Nanobody Mutations Against Immunity Protein 10, Worked as Problems

The target is Immunity protein 10 from Alloalcanivorax, a bacterial protein; immunity proteins generally shield a cell from a toxin.

Target sequence: MNATRVTFHARSVVLDHPEGFCYLLGFADDPENPERYLVLQRDFEALEAVEEAPGYYLEWCDPEHGGWGGVDTVTQTADALTLTFEAAVGEMLGLRCLTITFDAGGVDDATLSARLERMFRDCGVRLSLL

The binder is a nanobody, numbered sequentially along the chain shown. Three loops, CDR1, CDR2 and CDR3, do most of its contacting.

Starting nanobody: QVQLVESGGGLVQAGGSLRLSCAASGFILRADIMHWYRQAPGKEREWVAAISLASGYTHYADSVKGRFTISRDNAKNTVYLQMNSLKPEDTAVYYCNVNDFRFTGESEDYWGQGTQVTVSA

Computed backbone of the complex, before any changes:
């Protein structure tokens, strides 16, 4: 079983909480016509249900490649974010390790770090953040 | 470009029920959130309900909790509003809305044209 290591450069990094319903993180190679993108979403009400939170939604490049959970580790550096996936999810996505690069200073490190912490809270994801 | 079309409105007696539909066309991320709003004559538009297309989690205005149910059929790109125990105060034009998540960072609201709901005493 071969899962792919993918790297893409995100010309779009969006950190949002539309209308106060969820946290949303978006990374896309092209903001106008994305071909490679990652979206993470976590509903606010799920976070209020501490023990039974449903976790986070993940979508890779295609709404049909969406699912719940499955991230194993997240590593943040000044200009990149690297995610690894649990084996079952990695096989479904065709993706073992994803590195997303972005221009240093293009996104505030502390803001991204805080959003990643909230996105993955209580989900068993190992975080190495700035 | 996203387009939204509402249907299912009409005239109903108090205590009755209606089911509204909102069919969406165009590219919609499963991460998007879809809403129902309503506007009675002479009043400001008010939020009614929301559903996360990914999770199916729902949220309601206090005035409709327990009476209205929002739901989705992602295969049909359609969101529904089941309205039970209708009151004359529910009379309004009902609109569906999506706040379209965009990688440009500029969110864009799309609105349908609305469907009239009239509840007679």
């Amino acid at each position: 079983m071969n899962a792919t290591r993918v790297t893409f450069h995100a010309r779009s990094v969006v950190l949002d909480h539309p209308e106060g319903f969820c946290y949303l993180l978006g990374f896309a190679d092209d903001p106008e016509n994305p071909e490679r993108y990652l979206v993470l979403q976590r509903d606010f009400e799920a976070l209020e249900a501490v023990e039974e939170a449903p976790g986070y939604y993940l979508e890779w490049c295609d709404p049909e490649h969406g699912g719940w959970g499955g991230v194993d580790t997240v590593t943040q550096t000044a200009d990149a974010l690297t995610l690894t996936f649990e084996a079952a999810v990695g096989e479904m996505l065709g993706l073992r390790c994803l590195t997303i690069t972005f221009d240093a200073g293009g996104v505030d490190d502390a803001t991204l770090s805080a959003r990643l912490e909230r996105m993955f809270r209580d989900c068993g994801v190992r975080l190495s953040l700035l | 470009q996203v387009q939204l079309v509402e249907s299912g409105g009409g005239l109903v007696q108090a205590g009755g029920s209606l089911r509204l539909s909102c069919a969406a066309s165009g590219f919609i991320l499963r991460a998007d959130i879809m809403h129902w709003y309503r506007q009675a004559p002479g009043k400001e538009r008010e939020w009614v309900a929301a559903i996360s297309l990914a999770s199916g989690y729902t949220h309601y205005a206090d005035s409709v909790k327990g009476r209205f149910t929002i739901s989705r059929d992602n295969a049909k790109n359609t969101v529904y509003l089941q309205m039970n125990s209708l009151k004359p105060e529910d009379t309004a034009v009902y609109y569906c809305n999506v706040n379209d998540f965009r990688f440009t960072g500029e969110s864009e609201d799309y609105w349908g044209q609305g469907t009239q709901v009239t509840v007679s005493a």

The site combines strands and loops of the target. It offers greasy and aromatic surface (F21, L24, Y37, V39, W68), prolines (P31, P34, P63) and acids (E19, D43, E59). In the starting model, binder F103 sits among G26, F27, A28, P31, P34, Y37 and V39 of the target, I33 and W47 rest on F21, and H35 hydrogen-bonds to E19.

Every structure and every verdict below is computed; none has been measured. Each candidate is compared with the baseline, meaning the best design so far.

1. Problem: Two loop residues of the starting design change together, R30G in CDR1 and D100P in CDR3. Does trading two charged side chains for a glycine and a proline help? Solution: The pair is predicted to be beneficial, and it becomes the baseline. R30 had leaned on target Y57 and P63; G30 gives that up but keeps its backbone hydrogen bond to E59. P100 only grazes H17, where D100 had no steady partner. Nearby, A31 now lies against Y57 and gains a backbone hydrogen bond to Q41. Perhaps the small glycine leaves A31 more room, though the two mutations cannot be credited separately.

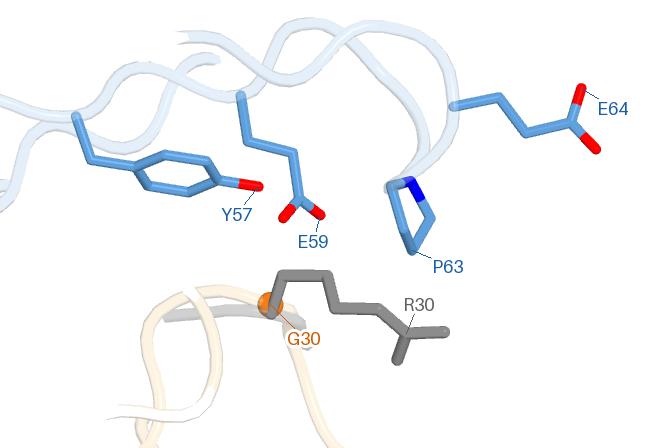
Close-up of R30G near target residues Y57, E59 and P63, with the old side chain gray, the new one orange and the target blue. Dashes in these pictures mark polar contacts in a single prediction; the discussion ignores those that don't recur across predictions.

2. Problem: Staying in CDR1, the next candidate combines L29V and A31P. Can this loop take a shorter greasy residue and a rigid one? Solution: It is expected to reduce affinity strongly, so the baseline stands. L29 had rested on target Y37; V29 merely brushes E59 and P63. P31 keeps the backbone hydrogen bond to Q41 but swaps Y57 for V39. I33 also leaves E19 and C22, and W47 leaves F21. A likely factor is that valine is too short to replace leucine's cover of Y37.

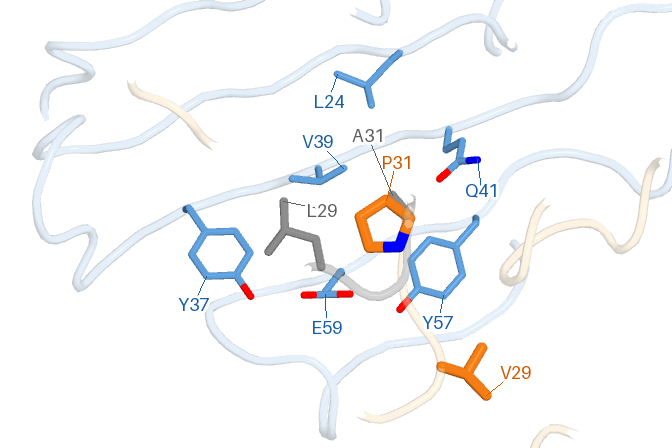
Close-up of L29V and A31P, with target residues Y37, V39, Q41 and Y57.

3. Problem: L29P in CDR1 is paired with E106R in CDR3. What happens when a proline enters one loop and a charge is reversed in another? Solution: The candidate is predicted to be neutral, and the baseline is kept. R106 gains a salt bridge to target E32, a side-chain hydrogen bond to that residue's backbone, and contact with P31, where E106 had no steady partner. P29, however, only skims Y37, E59 and P63. The pose shifts, and the hydrogen bonds from H35 to E19 and from N99's backbone to H17 disappear. Gains and losses may simply cancel.

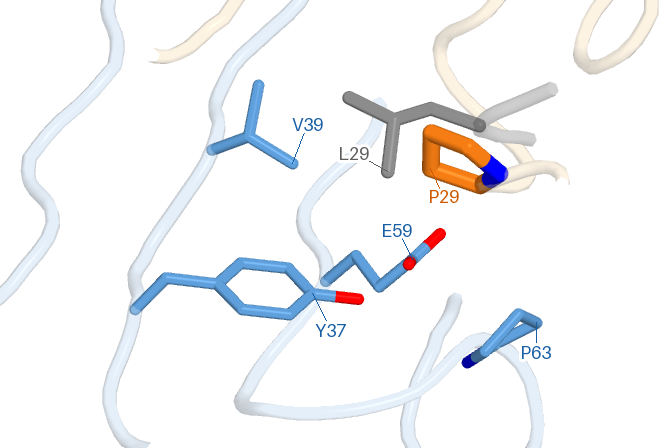
Close-up of L29P, with target residues Y37, V39, E59 and P63.

4. Problem: I33V trims a CDR1 side chain by one carbon, while S52N enlarges a polar one in CDR2. Is this gentle pair tolerated? Solution: No: it is predicted to be deleterious, and the baseline holds. V33 still touches target E19 but loses C22. N52 forms a hydrogen bond to Q41, where S52 had only grazed Q41 and D43. The smaller valine probably covers less greasy surface, and the new hydrogen bond does not make up the difference.

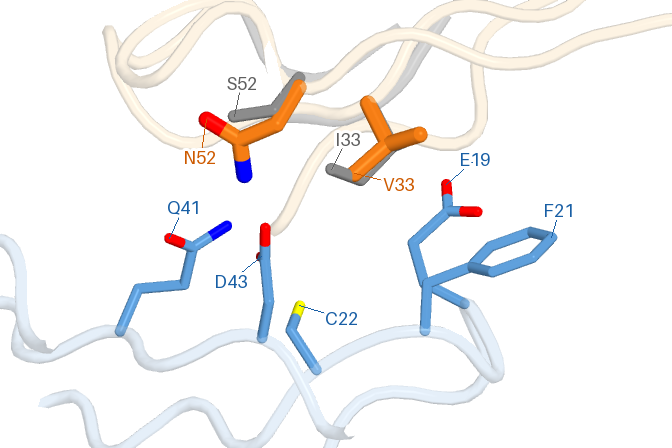
Close-up of I33V and S52N, with target residues E19, C22, Q41 and D43.

5. Problem: Two neighbours in CDR3 change, N99Y and P100E. Would a large aromatic residue beside an acid suit this loop? Solution: Affinity is expected to fall sharply, and the baseline is unchanged. N99 had used its backbone to hydrogen-bond to target H17; Y99 instead hydrogen-bonds to D16 and rests on P18. E100 finds no steady partner, F101 leaves H17, and H35 loses its hydrogen bond to E19. One reading is that tyrosine, much larger than asparagine, disturbs the loop's earlier fit.

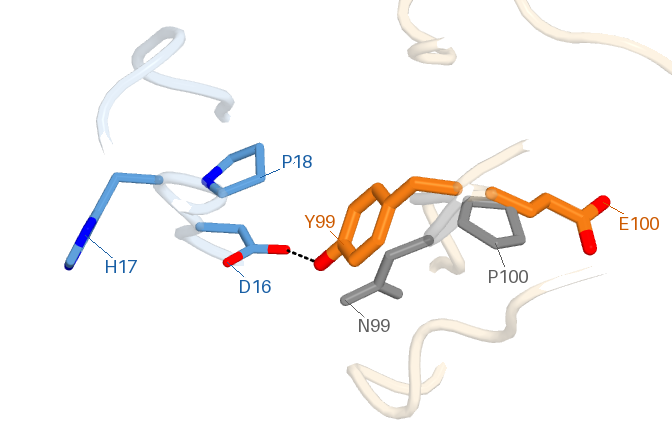
Close-up of N99Y and P100E, with target residues D16, H17 and P18.

6. Problem: L29D and S55K each place a charge where there was none, in CDR1 and CDR2. Can the interface absorb both? Solution: The candidate is predicted to be strongly deleterious; the baseline stays. In that baseline, L29 covers target Y37 and S55 sits against W68. The variant is not placed reliably, so its new contacts cannot be read. Aspartate is a poor substitute for leucine against an aromatic ring, which may be part of the trouble.

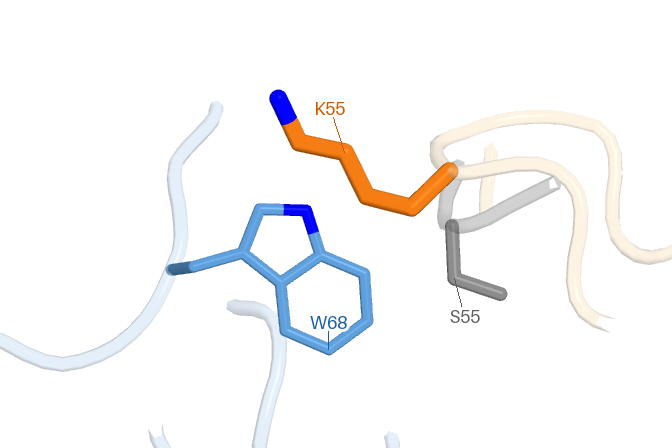
Close-up of S55K beside target W68, with the variant laid onto the earlier design's pose.

7. Problem: Y57R puts a positive charge in CDR2, and P100D returns position 100 to its original aspartate. How does the pair fare? Solution: It is expected to reduce affinity strongly, and the baseline remains. R57 does form a salt bridge to target D43, though it loses Y57's contact with A46. D100 has no steady partner, while P100 had grazed H17. A31 drops its backbone hydrogen bond to Q41, and binder D109 now lies near E19, a like charge. The added acid at 100 is a reasonable suspect on this acidic site, but the test does not isolate it.

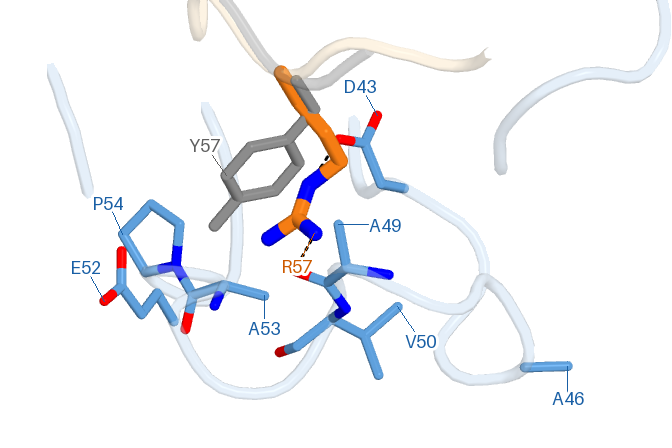
Close-up of Y57R, with target residues D43 and A46.

8. Problem: L29T makes a CDR1 residue smaller and more polar, and S52R adds a long basic side chain in CDR2. Does the second mutation pay for the first? Solution: Apparently not; the pair is predicted to be deleterious, and the baseline holds. R52 gains a salt bridge to target D43 and contact with F21. T29 only skims Y37 and E59, A31 leaves Y57, and W47 leaves F21. Threonine is likely a weaker partner than leucine for the aromatic Y37.

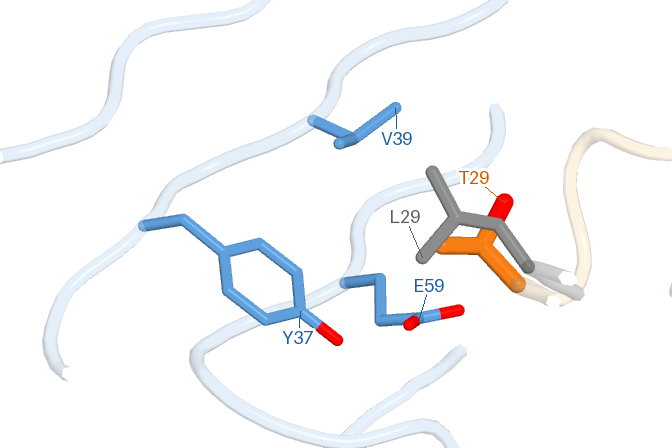
Close-up of L29T, with target residues Y37, V39 and E59.

9. Problem: H35T and S52G shrink side chains in CDR1 and CDR2. Are the larger originals needed? Solution: The model suggests so, since the candidate is expected to reduce affinity greatly; the baseline stands. H35 had hydrogen-bonded to target E19 and touched F21, while T35 reaches nothing steadily. G52 is equally without a partner. Binder S107 picks up a hydrogen bond to E19, but A31 loses its backbone bond to Q41. Threonine is probably too short to do histidine's work.

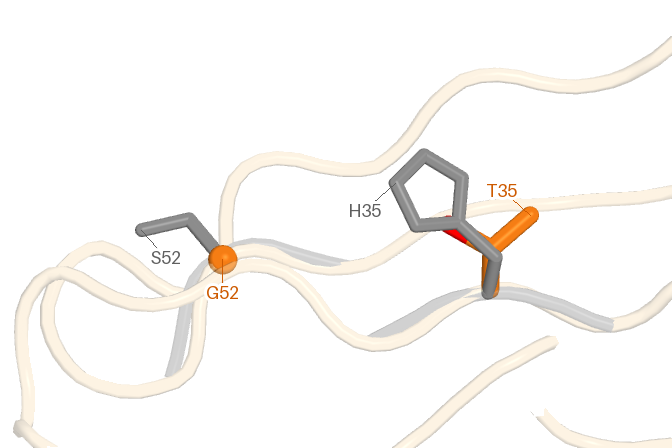
Close-up of H35T and S52G, with the old binder laid onto the new pose and no target residue close enough to be drawn.

10. Problem: L29F swaps one greasy CDR1 residue for a bulkier aromatic one, and S52Q lengthens a polar side chain in CDR2. Is more reach better? Solution: It is predicted to be strongly deleterious, leaving the baseline in place. Yet F29 still lies on target Y37, and Q52 still grazes Q41 and D43. Elsewhere, I33 exchanges E19 and C22 for F21, and N99 loses its backbone hydrogen bond to H17. These contacts do not explain so large a drop; extra bulk may fit poorly, but that is a guess.

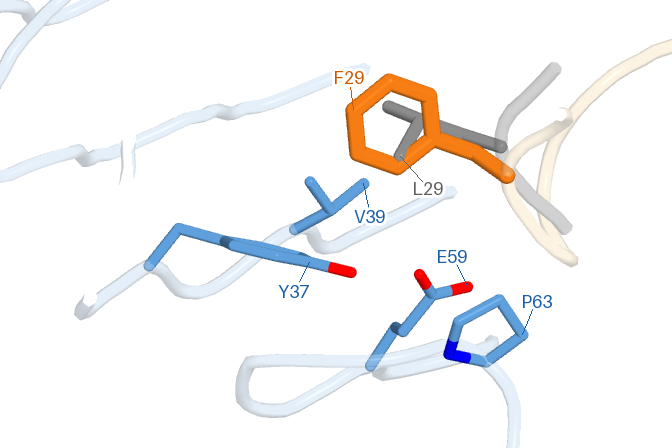
Close-up of L29F, with target residues Y37, V39, E59 and P63.

11. Problem: Y57R and E106R, each seen earlier with another partner, now come together in CDR2 and CDR3. Do two arginines suit this site? Solution: The pair is predicted to be beneficial and becomes the new baseline. R57 makes a salt bridge to target D43 and a side-chain hydrogen bond to the backbone of F44, giving up Y57's contact with A46. R106, replacing a residue without a steady partner, forms a salt bridge to E32 and side-chain hydrogen bonds to the backbone of P31 and E32. The pose shifts: L29 adds E59, I33 moves to F21, and F101 meets P34, while N99 loses its backbone bond to H17. Matching positive side chains to target acids is the likely theme, though the shares of the two are unknown.

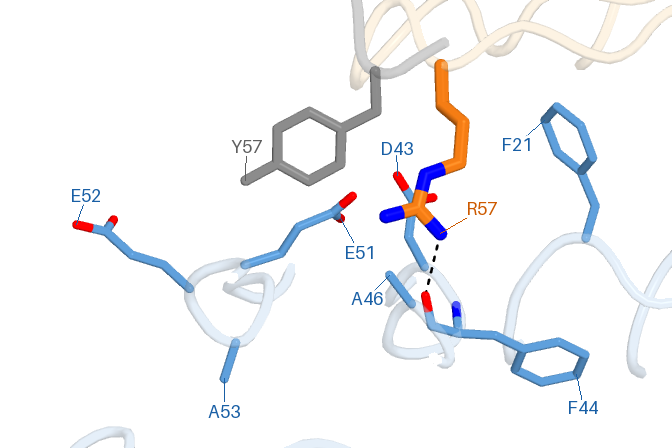
Close-up of Y57R, with target residues D43, F44 and A46.

12. Problem: In CDR3, R102Q removes a charge and F103D introduces one. Can the tip of this loop be rewritten so? Solution: Affinity is expected to fall sharply, so the baseline stays. There, R102 touches target P18 and forms a salt bridge to E19, while F103 sits on P34, Y37 and V39. The variant has no dependable placement to compare. A charged aspartate is probably ill suited to F103's greasy surroundings.

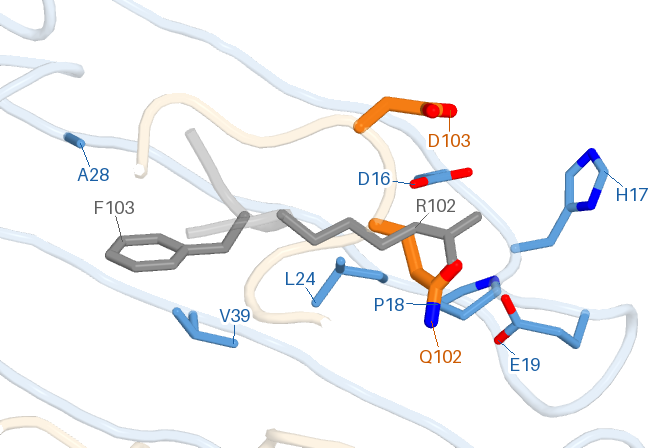
Close-up of R102Q and F103D, with target residues P18, E19 and V39 and the variant laid onto the earlier design's pose.

13. Problem: F101V and R106V put two valines into CDR3. Will modest greasy side chains serve in place of an aromatic and a basic one? Solution: The candidate is predicted to be strongly deleterious, and the baseline is retained. V101 moves from target P34 to H17 and P18. V106 only brushes P18, losing R106's salt bridge to E32 and its hydrogen bonds to the backbone of P31 and E32. The pose shifts, and G30 and A31 lose backbone hydrogen bonds to E59 and Q41. Uncharged valine cannot replace the salt bridge, a probable part of the loss.

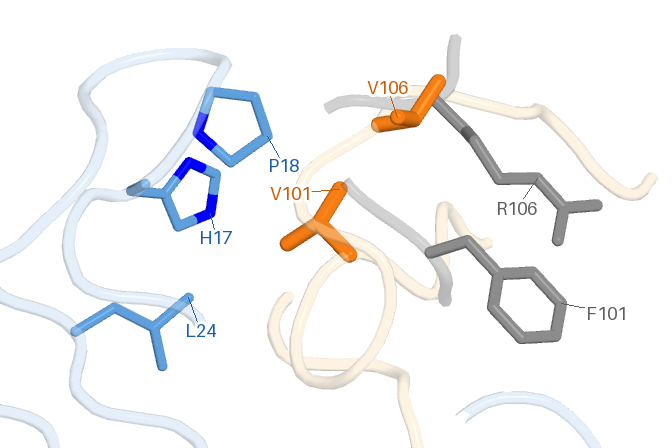
Close-up of F101V and R106V, with target residues H17, P18 and L24 and the old binder laid onto the new pose.

14. Problem: F27Y and G30Y bring two tyrosines into CDR1. Does the loop gain from more aromatic surface? Solution: It is expected to lose affinity heavily; the baseline stands. Y27 hydrogen-bonds to target Y37, whereas F27 had rested on P34 and Y37. Y30 lies on P63 but gives up G30's backbone hydrogen bond to E59. A31 loses its backbone bonds to Q41 and E59, and L29 leaves E59. Bulk at the glycine position may disturb the loop, although F27Y could contribute as well.

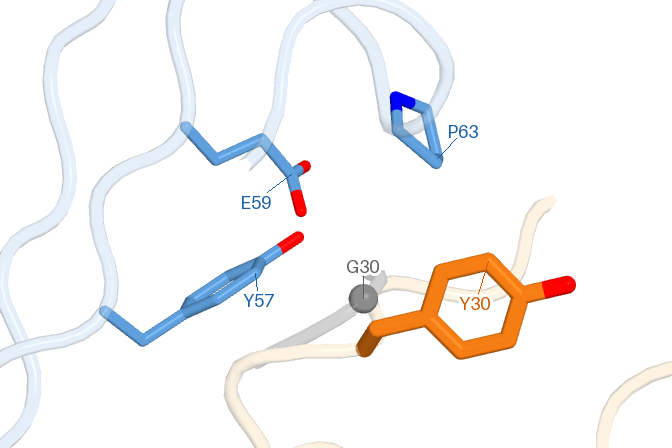
Close-up of G30Y, with target residues Y57, E59 and P63.

15. Problem: S55E adds an acid in CDR2, and F103N replaces an aromatic residue in CDR3 with a polar one. Is either spot flexible? Solution: Together they are predicted to be strongly deleterious, and the baseline holds. S55 hydrogen-bonds to target D43 and touches W68; F103 covers P34, Y37 and V39. No trustworthy placement exists for the variant. Glutamate near D43 would set like charges against each other, a plausible contribution.

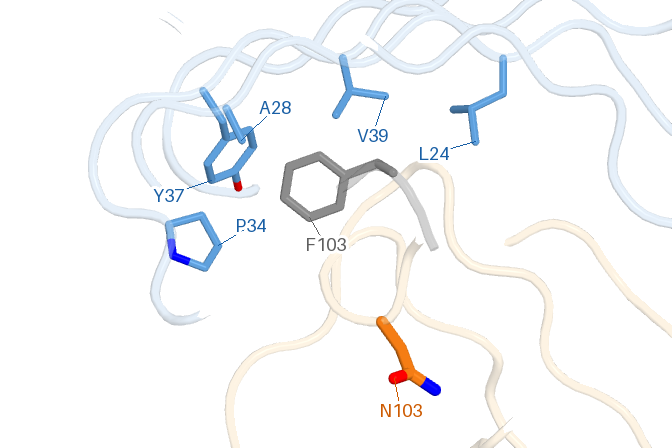
Close-up of F103N, with target residues P34, Y37 and V39 and the variant laid onto the earlier design's pose.

16. Problem: F101W and F103Y exchange aromatic residues for other aromatic residues in CDR3. Is ring character enough? Solution: Seemingly not: affinity is expected to drop strongly, and the baseline is unchanged. W101 still meets target P34, and Y103 keeps P34, Y37 and V39 while adding A28. T104 gains a backbone hydrogen bond to S12 but leaves A28, and A31 loses its backbone bond to E59. The contacts leave the size of the loss unexplained; the larger side chains may simply fit less well.

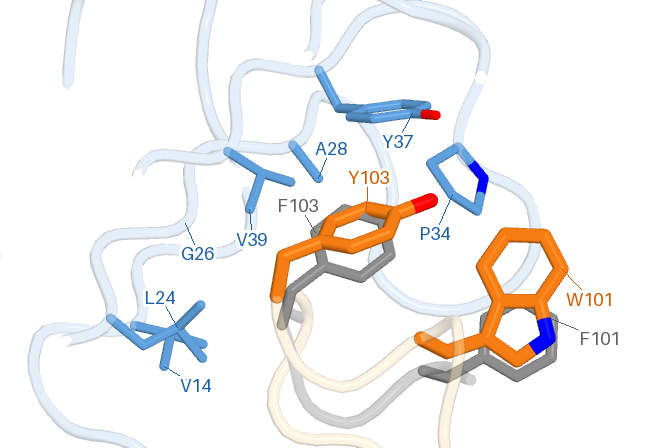
Close-up of F101W and F103Y, with target residues A28, P34, Y37 and V39.

17. Problem: A31L enlarges a small CDR1 residue, and R102W trades a charge for an aromatic ring in CDR3. Does extra greasy surface help here? Solution: The pair is predicted to be strongly deleterious, so the baseline remains. A31 had made backbone hydrogen bonds to target Q41 and E59 and touched Y57, while R102 held its salt bridge to E19. The variant cannot be placed with confidence. Neutral tryptophan cannot form that salt bridge, which probably costs something.

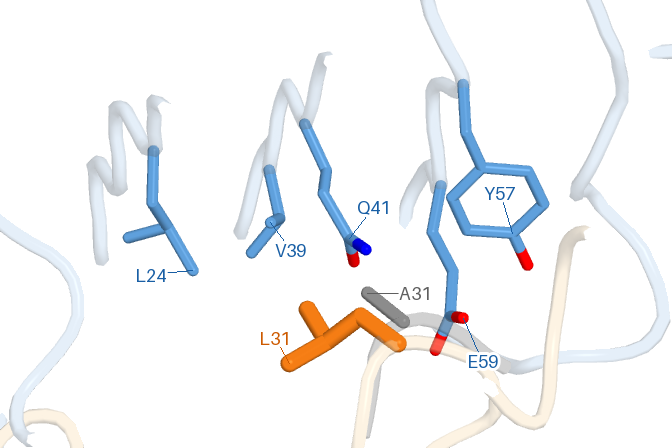
Close-up of A31L, with target residues Q41, Y57 and E59.

18. Problem: I33T makes a CDR1 residue more polar, and F101W returns with this new partner in CDR3. Does the combination work? Solution: It is expected to reduce affinity strongly, and the baseline is kept. I33 rests on target F21 and F101 on P34; the variant has no reliable pose to set beside them. Threonine offers F21 less greasy surface than isoleucine, a likely but unisolated cause.

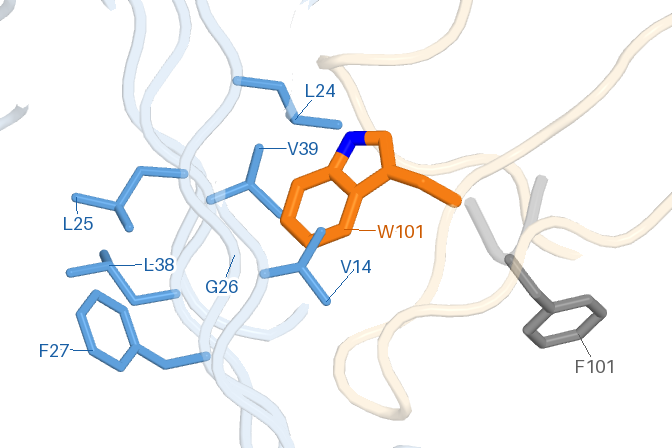
Close-up of F101W, with target residues V14, L24 and V39 and the variant laid onto the earlier design's pose.

The overall best is therefore the candidate with R57 and R106, which also carries G30 and P100. It is predicted to be far better than the starting design.

Final nanobody: QVQLVESGGGLVQAGGSLRLSCAASGFILGADIMHWYRQAPGKEREWVAAISLASGRTHYADSVKGRFTISRDNAKNTVYLQMNSLKPEDTAVYYCNVNPFRFTGRSEDYWGQGTQVTVSA

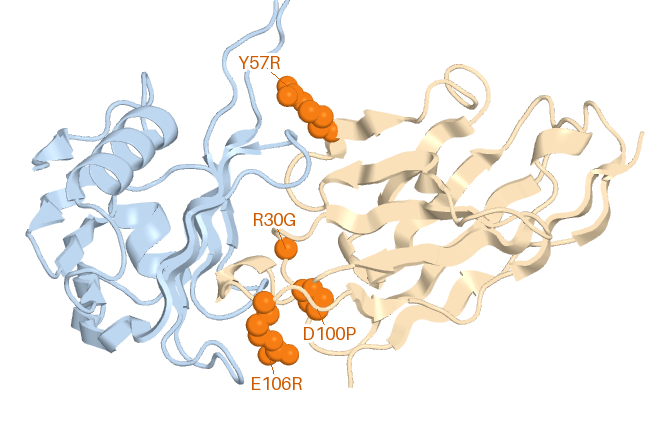
The whole final complex, with the target pale blue, the binder pale orange and the side chains that differ from the start shown as orange spheres.

What does this target want from a binder? The predictions favor a greasy core ringed by positive charge. At the centre, F103 covers target P34, Y37 and V39; aspartate, asparagine and tyrosine there all appeared in strongly deleterious pairs. F101 meets P34, and neither valine nor tryptophan served in the pairs tried. In CDR1, leucine at 29 and isoleucine at 33 suit Y37 and F21. No substitute at either position improved on them, though L29P with E106R was neutral.

Around this core, arginine answers the target's acids: R57 with D43, R102 with E19, R106 with E32. Charge pairing is no guarantee, since Y57R alongside P100D was strongly deleterious. Small residues at 30 and 31 accompany backbone hydrogen bonds to E59 and Q41, so bulk there is best avoided. S55, beside D43 and W68, did poorly as lysine or glutamate, and acids at position 100 appeared only in losing pairs after proline was adopted. Because every candidate changed two residues at once, these are leanings of the model, not proven rules for single mutations.